# Reshaping a minibinder against a UspA domain-containing protein

The starting design is a 70-residue minibinder that lays its third strand alongside the C-terminal strand of its target, a UspA domain-containing protein. All structures and effects on binding described here are computed, not measured.

Target sequence: MIEQVLVAMDDSEMAERALEYALEVHPDAEITVLYVAGEPSPMMGRALEMALEDDIEAVAREEAESIFESAGELAAERGVDLDTDVDVGSPAKSIIERAENFDAVVLGSHGGDLRSRLLMGNVAERVTRAAPVPVTVVR

Starting binder sequence: SYDGYDVLLIVKDKDGNVALQGIRFDDEYDTATVYPLSGNVPFDPDNIKRIEVEPDPDNPGREIITVYLN

Co-folded model of the target and the binder:
């Protein structure tokens, strides 16, 4: 029985399709939308990363507000209220850490042939290899 | 039972650990769902030694994909 569903979202069109899928096929489930802001790139260096720690959290929450507003509009069309969550770091790690608290995970693919890419390193492939629950990848 | 999966994915590492996943494609929604069935052998794409693909002898419409890790 699928009662709690985690939807991983970024600002892409594919992430909105993932939420639309979850709303349609899990209409009675509690849906949590997770936004994960990326870590600073290695090019920025450790010293710059440490200097921006407080600002990084504030930027992530501001980015999340826009994403959650769009997600809320999609859910409102179906009479559904969403739960929301924000993290900073690796998207795959953040999703995997939370997945044990849910019955299923839904996330979008950034293109390509899903079958040929199930074993190659991207967020969807990392999550599907490690998550302890079913993971649906929406294209 | 493993019925209902389009692909059975078997991952084997060099130490003999094995993980099994079922994969179901849904053409109506353009999705793939990966089900963790047994074991846990996570891996990077750079750690793949070889991949074998064969029809499931017990379910001809299903494929078995075996990934061997370095």

Binder Asp30, Ala32 and Val34 make backbone hydrogen bonds with target Arg139, Val137 and Val135. At one end of this pairing, binder Tyr29 lies against a target helix; at the other, binder Pro36 rests on the target's Pro132–Pro134 loop. The binder's second strand reaches target Arg115, Leu118 and Thr128, and the loop carrying binder Phe43 meets target Arg129.

Each variant is made from the best design so far, called the reference, and compared with it. The starting design is the first reference.

## Gln21Ala

With Gln21Ala on the binder, predicted affinity falls far below the reference. The glutamine, on the second strand, hydrogen-bonds to the backbone of target Thr128. A methyl group cannot make that bond, and the variant finds no convincing placement on the target.

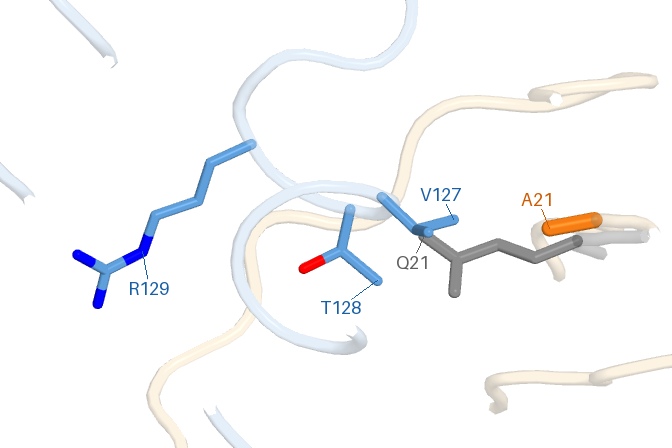
Gln21Ala near target Val127, Thr128 and Arg129, with the old side chain in gray, the new one in orange and target residues in blue. These views use one predicted model apiece and draw its polar contacts as dashes; some don't hold up in repeat predictions, and the text doesn't count them.

## Gln21Gly

Against the reference, Gln21Gly is predicted to bind much worse. Again the amide that reaches target Thr128 is gone, and the binding mode becomes uncertain. Glycine may also loosen the strand, but the missing hydrogen bond is the explanation it shares with alanine.

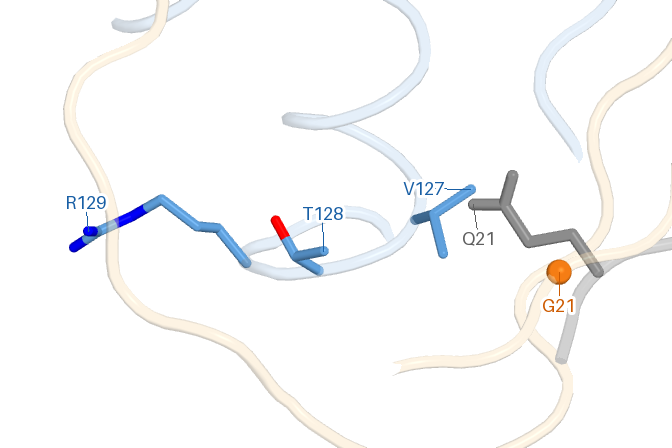
Gln21Gly beside target Val127, Thr128 and Arg129.

## Phe25Lys

For Phe25Lys, modelled binding drops sharply. The ring, also on the second strand, lies against target Arg115, whereas the lysine variant has no reliable docked position. Trading a flat aromatic face for a positive charge beside an arginine plausibly costs packing and adds repulsion.

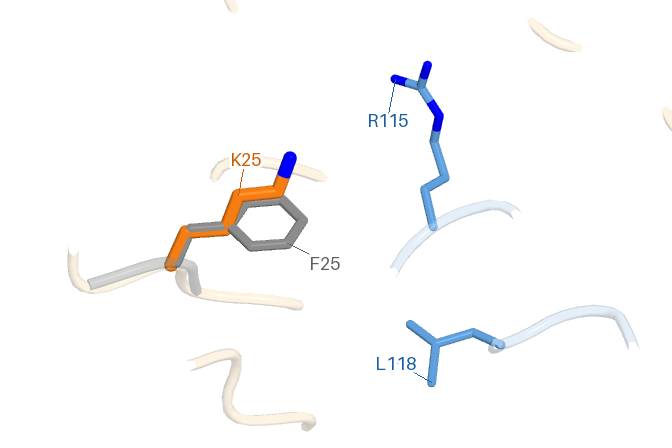
Phe25Lys with target Arg115 and Leu118.

## Thr33Lys

Thr33Lys greatly reduces predicted affinity. Binder Thr33 sits within the pairing strand, where it both touches and hydrogen-bonds to target Thr136. With lysine, the complex cannot be placed with confidence. A long, charged side chain is probably a poor substitute for one that is short and favors strands.

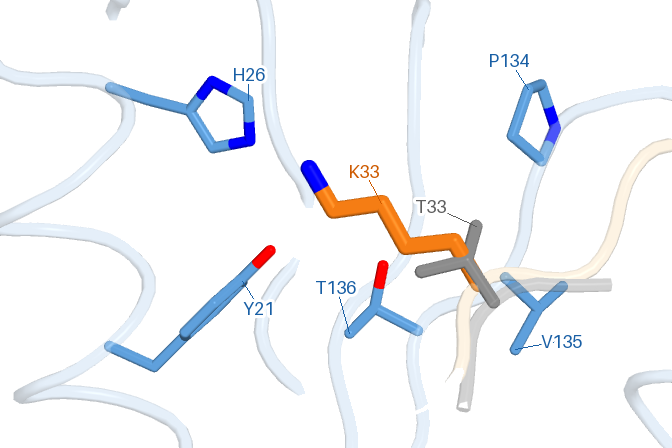
Thr33Lys, laid onto the earlier design's pose, among target Tyr21, His26, Pro134, Val135 and Thr136.

## Ile65Val

Compared with the reference, Ile65Val is expected to bind about equally well. On the fifth strand, isoleucine only grazes target Leu119, while valine rests against target Arg117. Elsewhere, binder Phe25 picks up target Leu114, binder Asp27 pairs with target Arg115, and binder Tyr29 hydrogen-bonds to target Glu24. These additions bring no clear benefit, and the change is not kept.

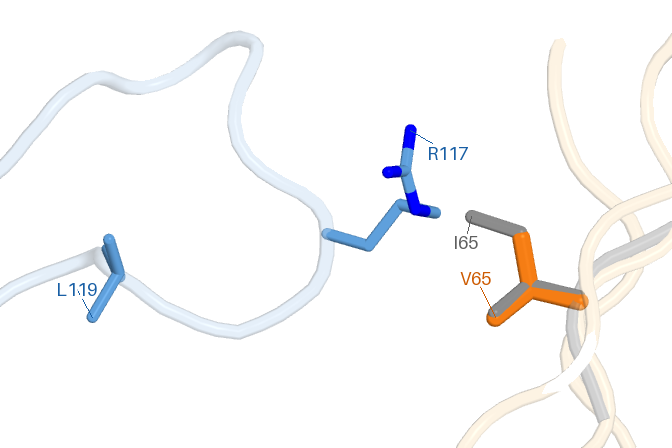
Ile65Val next to target Arg117 and Leu119.

## Asp3Ser

With Asp3Ser, predicted binding goes down. Neither side chain in this N-terminal loop holds a lasting contact with the target, so the interface does not explain the loss. The starting design remains the reference.

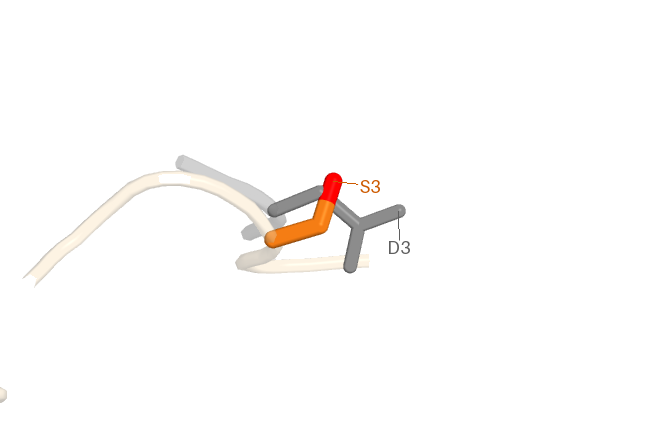
Asp3Ser, with no target residue near enough to be drawn.

## Asn40Ile

Asn40Ile raises predicted affinity above the reference. In the loop after the pairing strand, asparagine merely brushes target Arg129, but isoleucine settles onto target Ala130 and Pro132. That nonpolar surface offers an amide little and seems better served by a hydrocarbon. Binder Pro42 now reaches target Ala130 too, and binder Asp27 forms a salt bridge with target Arg115. This variant becomes the reference.

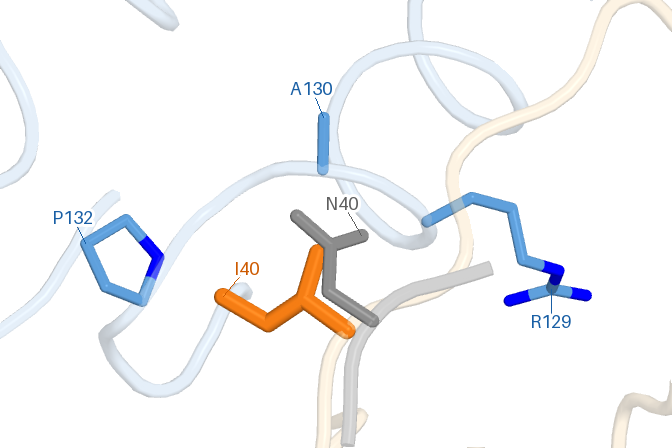
Asn40Ile with target Arg129, Ala130 and Pro132.

## Asn59Tyr

Next to the new reference, Asn59Tyr is modelled as binding about as well. Neither residue at this loop position engages the target steadily. Binder Val34 gains target Leu119 while binder Ile40 loses target Pro132, an exchange with no evident net effect. Asn59 stays.

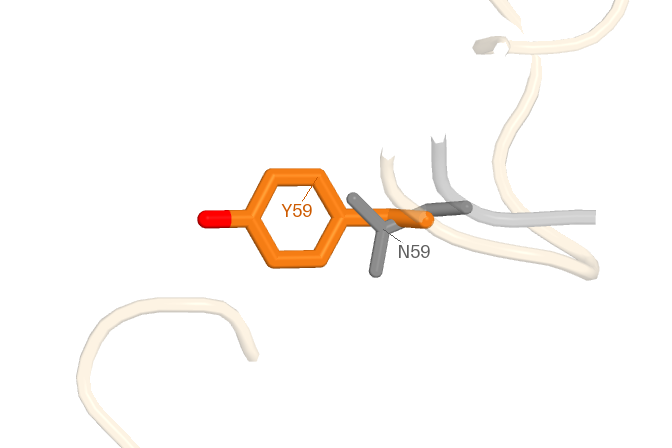
Asn59Tyr, with no target residue within drawing range.

## Gln21Asn

For Gln21Asn, computed binding weakens. In the current reference, the glutamine hydrogen-bonds to target Arg129 as well as to the backbone of target Thr128. Asparagine keeps the amide but is a methylene shorter, and it only skims Thr128. Together with alanine and glycine, this suggests that the position needs a polar group with enough reach.

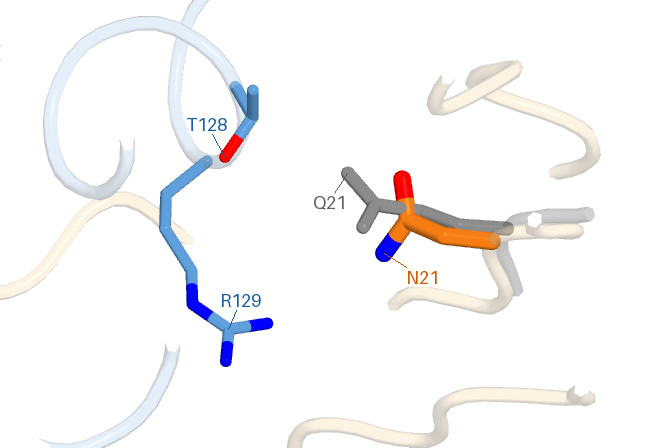
Gln21Asn facing target Thr128 and Arg129.

## Ala32Phe

Ala32Phe leaves predicted affinity roughly level with the reference. The ring preserves alanine's contact with target Leu114 and the backbone bond to target Val137, and adds packing against Val137. Binder Pro45 also gains target Gly121, but binder Phe25 and Asp27 both lose target Arg115. There appears to be room for bulk here without any net reward, and alanine is retained.

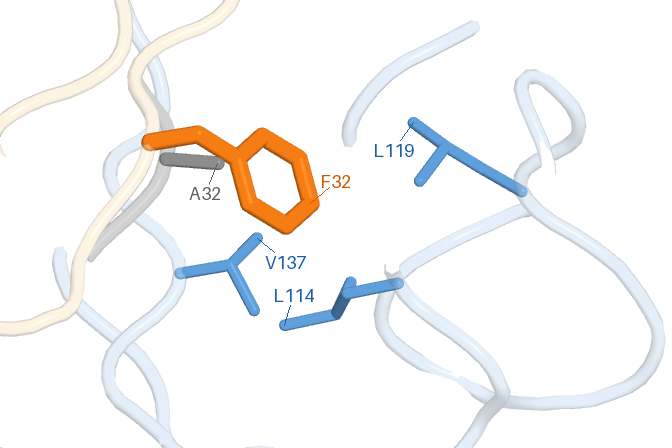
Ala32Phe among target Leu114, Leu119 and Val137.

## Leu9Gly

Relative to the reference, Leu9Gly is predicted to bind worse. This first-strand leucine has only a glancing contact with target Arg129, and glycine keeps no steady contact at all. Binder Ile40 and Pro42 also come away from target Ala130, suggesting that the leucine helps hold their loop in position.

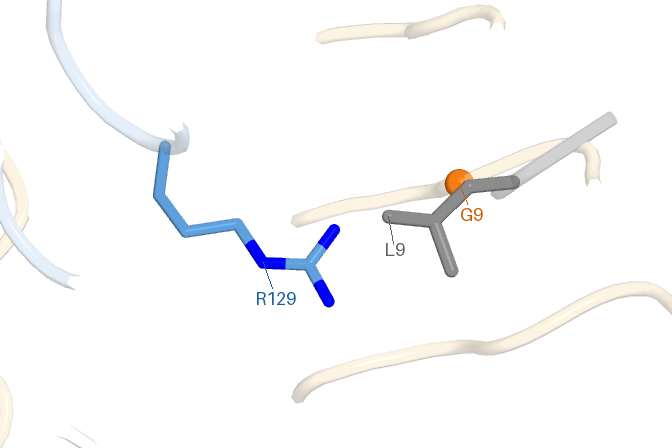
Leu9Gly near target Arg129.

## Val34Leu

With Val34Leu, expected binding falls steeply. The valine lies against target Thr128 while its backbone pairs with target Val135; the leucine variant yields no trustworthy arrangement. Leucine is longer and branches farther from the backbone, so it may crowd a site suited to a compact, beta-branched residue.

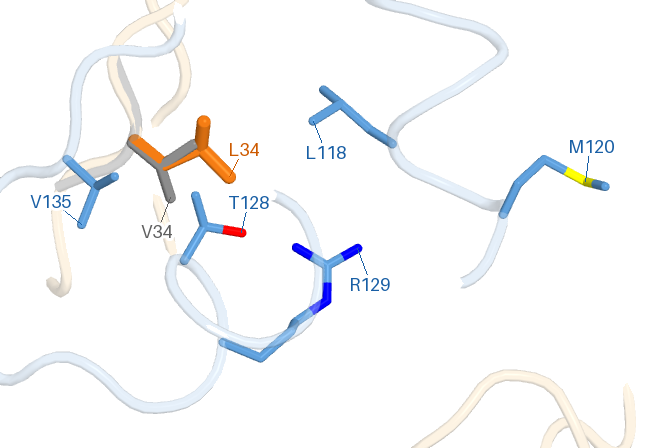
Val34Leu surrounded by target Leu118, Met120, Thr128, Arg129 and Val135.

## Leu9Ala

Leu9Ala lowers predicted affinity. Like glycine, alanine gives up the light touch on target Arg129, and this time the binder shifts. Binder Ile40 leaves target Ala130 and Pro132, and binder Gln21 loses its bond to target Arg129. Binder Asp56 forms a salt bridge with that arginine, but binder Asp58 comes close to the like charge of target Glu125. Both truncations disturb Ile40, which points to a supporting role for leucine's bulk.

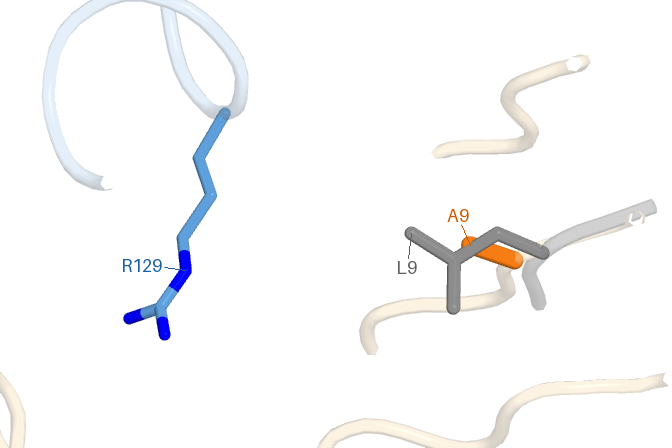
Leu9Ala alongside target Arg129.

## Val41Ile

Against the reference, Val41Ile is predicted to bind better. Either side chain at this loop position makes only marginal contact with target Arg129. What differs is that the backbone of binder Phe43 regains its hydrogen bond to Arg129, while binder Gln21 gives up its own. The extra methyl group may act by adjusting the loop. The new reference carries Asn40Ile/Val41Ile.

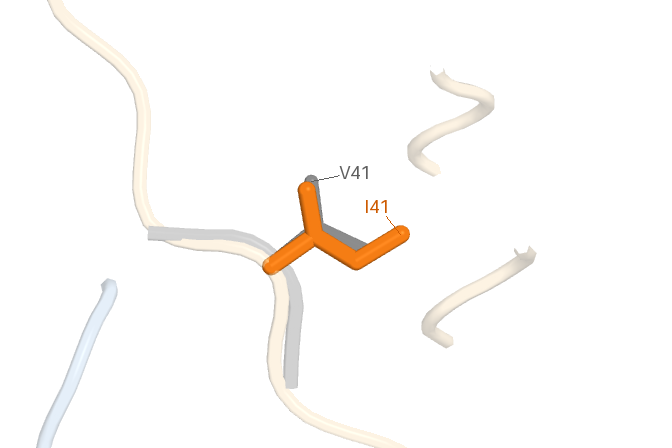
Val41Ile, with no target residue close enough to appear.

## Ile65Val revisited

With Ile65Val on this background, modelled binding stays about where it is. Isoleucine now just brushes target Leu118, and valine has no persistent partner. The position seems peripheral enough to accept either residue, and isoleucine remains.

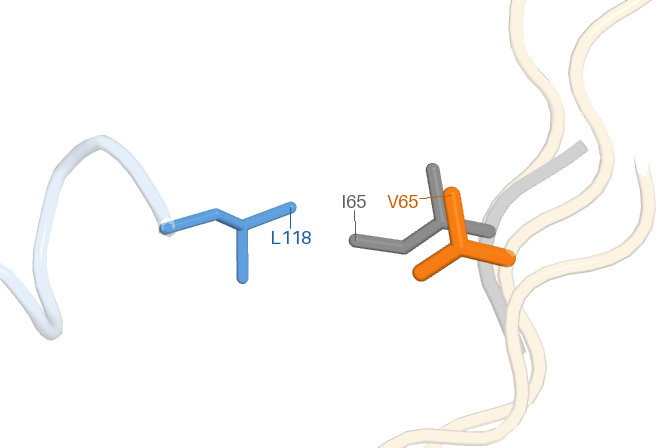
Ile65Val near target Leu118.

## Thr31Leu

Thr31Leu takes predicted affinity far below the reference. Threonine, on the pairing strand, nestles among target Tyr21, Thr136 and Val138. Leucine touches the same residues, but the binder moves: its Tyr29 loses target Val25, and its Phe43 loses the backbone bond to target Arg129. The larger side chain seems to fit only at the expense of contacts elsewhere.

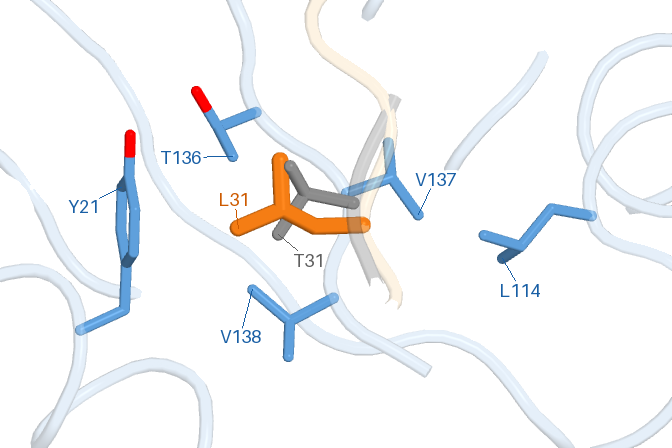
Thr31Leu among target Tyr21, Leu114, Thr136, Val137 and Val138.

## Tyr29Asp

Compared with the reference, Tyr29Asp is expected to bind far worse. From the loop just before the pairing strand, tyrosine spreads across Tyr21, Glu24 and Val25 of a target helix. Aspartate reaches only Tyr21. It covers less surface and brings a negative charge toward Glu24, and both probably count against it.

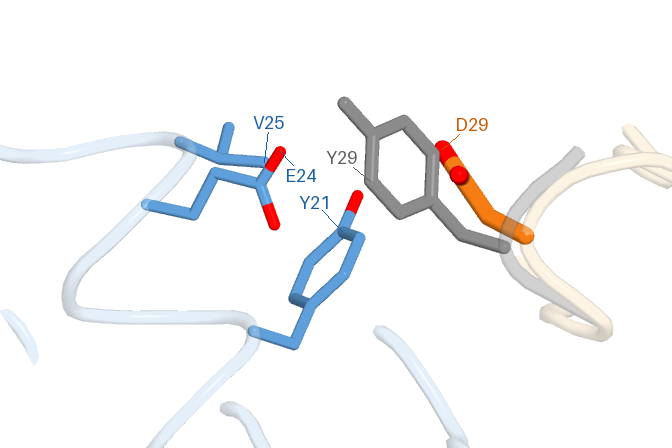
Tyr29Asp against target Tyr21, Glu24 and Val25.

## Val53Arg

For Val53Arg, predicted binding goes up. Neither residue at this fourth-strand position makes steady contact with the target. Elsewhere, binder Ile23 and Phe25 gain packing against target Leu118, and binder Ile51 against target Leu119. That added nonpolar contact could account for the gain, though how the arginine brings it about is unclear. The change joins Asn40Ile/Val41Ile in the reference.

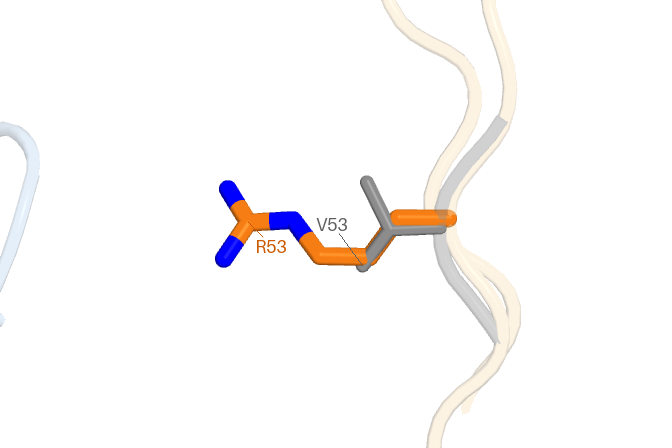
Val53Arg, with no target residue near enough to be shown.

## Thr31Val

With Thr31Val, computed affinity decreases relative to the reference. Valine has nearly the shape of threonine and keeps the contacts with target Tyr21, Thr136 and Val138, so these do not explain the loss. Since leucine also fares poorly, the position may favor both threonine's size and its hydroxyl, although no hydrogen bond from it to the target is seen. Thr31 stays.

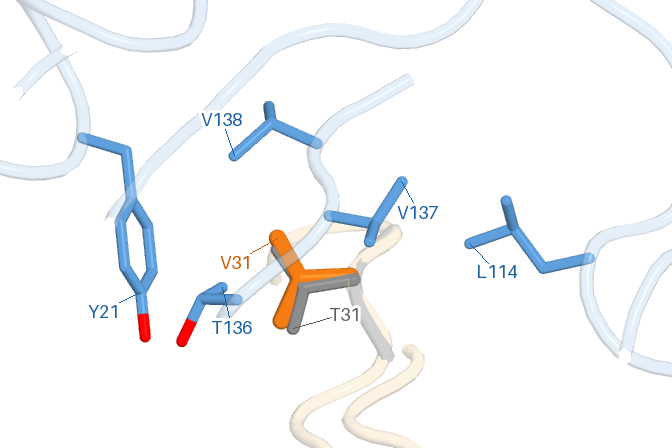
Thr31Val with target Tyr21, Leu114, Thr136, Val137 and Val138.

## The resulting design

The best design is Asn40Ile/Val41Ile/Val53Arg. It has a confidently modelled interface and is predicted to bind far better than the start.

Final binder sequence: SYDGYDVLLIVKDKDGNVALQGIRFDDEYDTATVYPLSGIIPFDPDNIKRIEREPDPDNPGREIITVYLN

The original strand pairing survives, with more contact along its flank. Binder Ile40 and Pro42 cover target Ala130, binder Asp44 forms a salt bridge with target Arg126, and binder Phe43, Ile51 and Val67 gather around target Leu119.

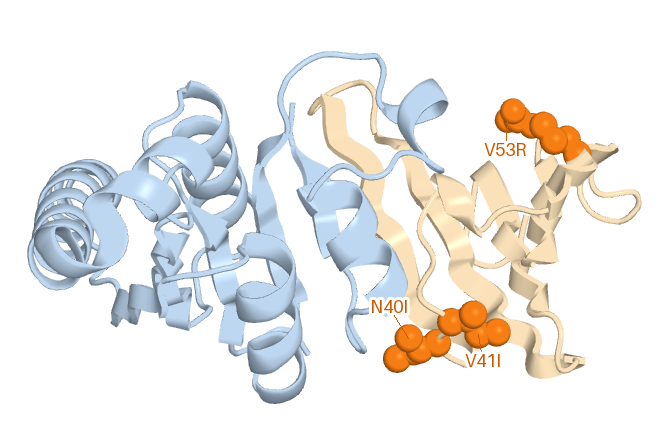
The whole final complex, with the target in pale blue, the binder in pale orange and side chains that differ from the start as orange spheres.

## What this target wants from a binder

The predictions favor a binder strand paired with target Val135 through Arg139, with threonine at binder positions 31 and 33 and a compact valine at 34. Longer side chains at these positions do badly, and even valine falls short at 31, whereas position 32 tolerates a ring.

Around that strand, they favor aromatic residues at binder position 29, across target Tyr21, Glu24 and Val25, and at 25, against target Leu114, Arg115 and Leu118. Glutamine at binder position 21 supplies the reach to the backbone of target Thr128. Target Ala130 and Pro132 suit a hydrophobic residue at binder position 40, apparently supported by Leu9 and Ile41. Arginine is preferred to valine at binder position 53, seemingly for indirect reasons.

The changes to avoid, on these predictions, are shortening binder Gln21 or Leu9, crowding Thr31 or Val34, and placing lysine at 25 or 33 or aspartate at 29. Asp3 is also better kept than replaced with serine, even though it has no steady contact with the target.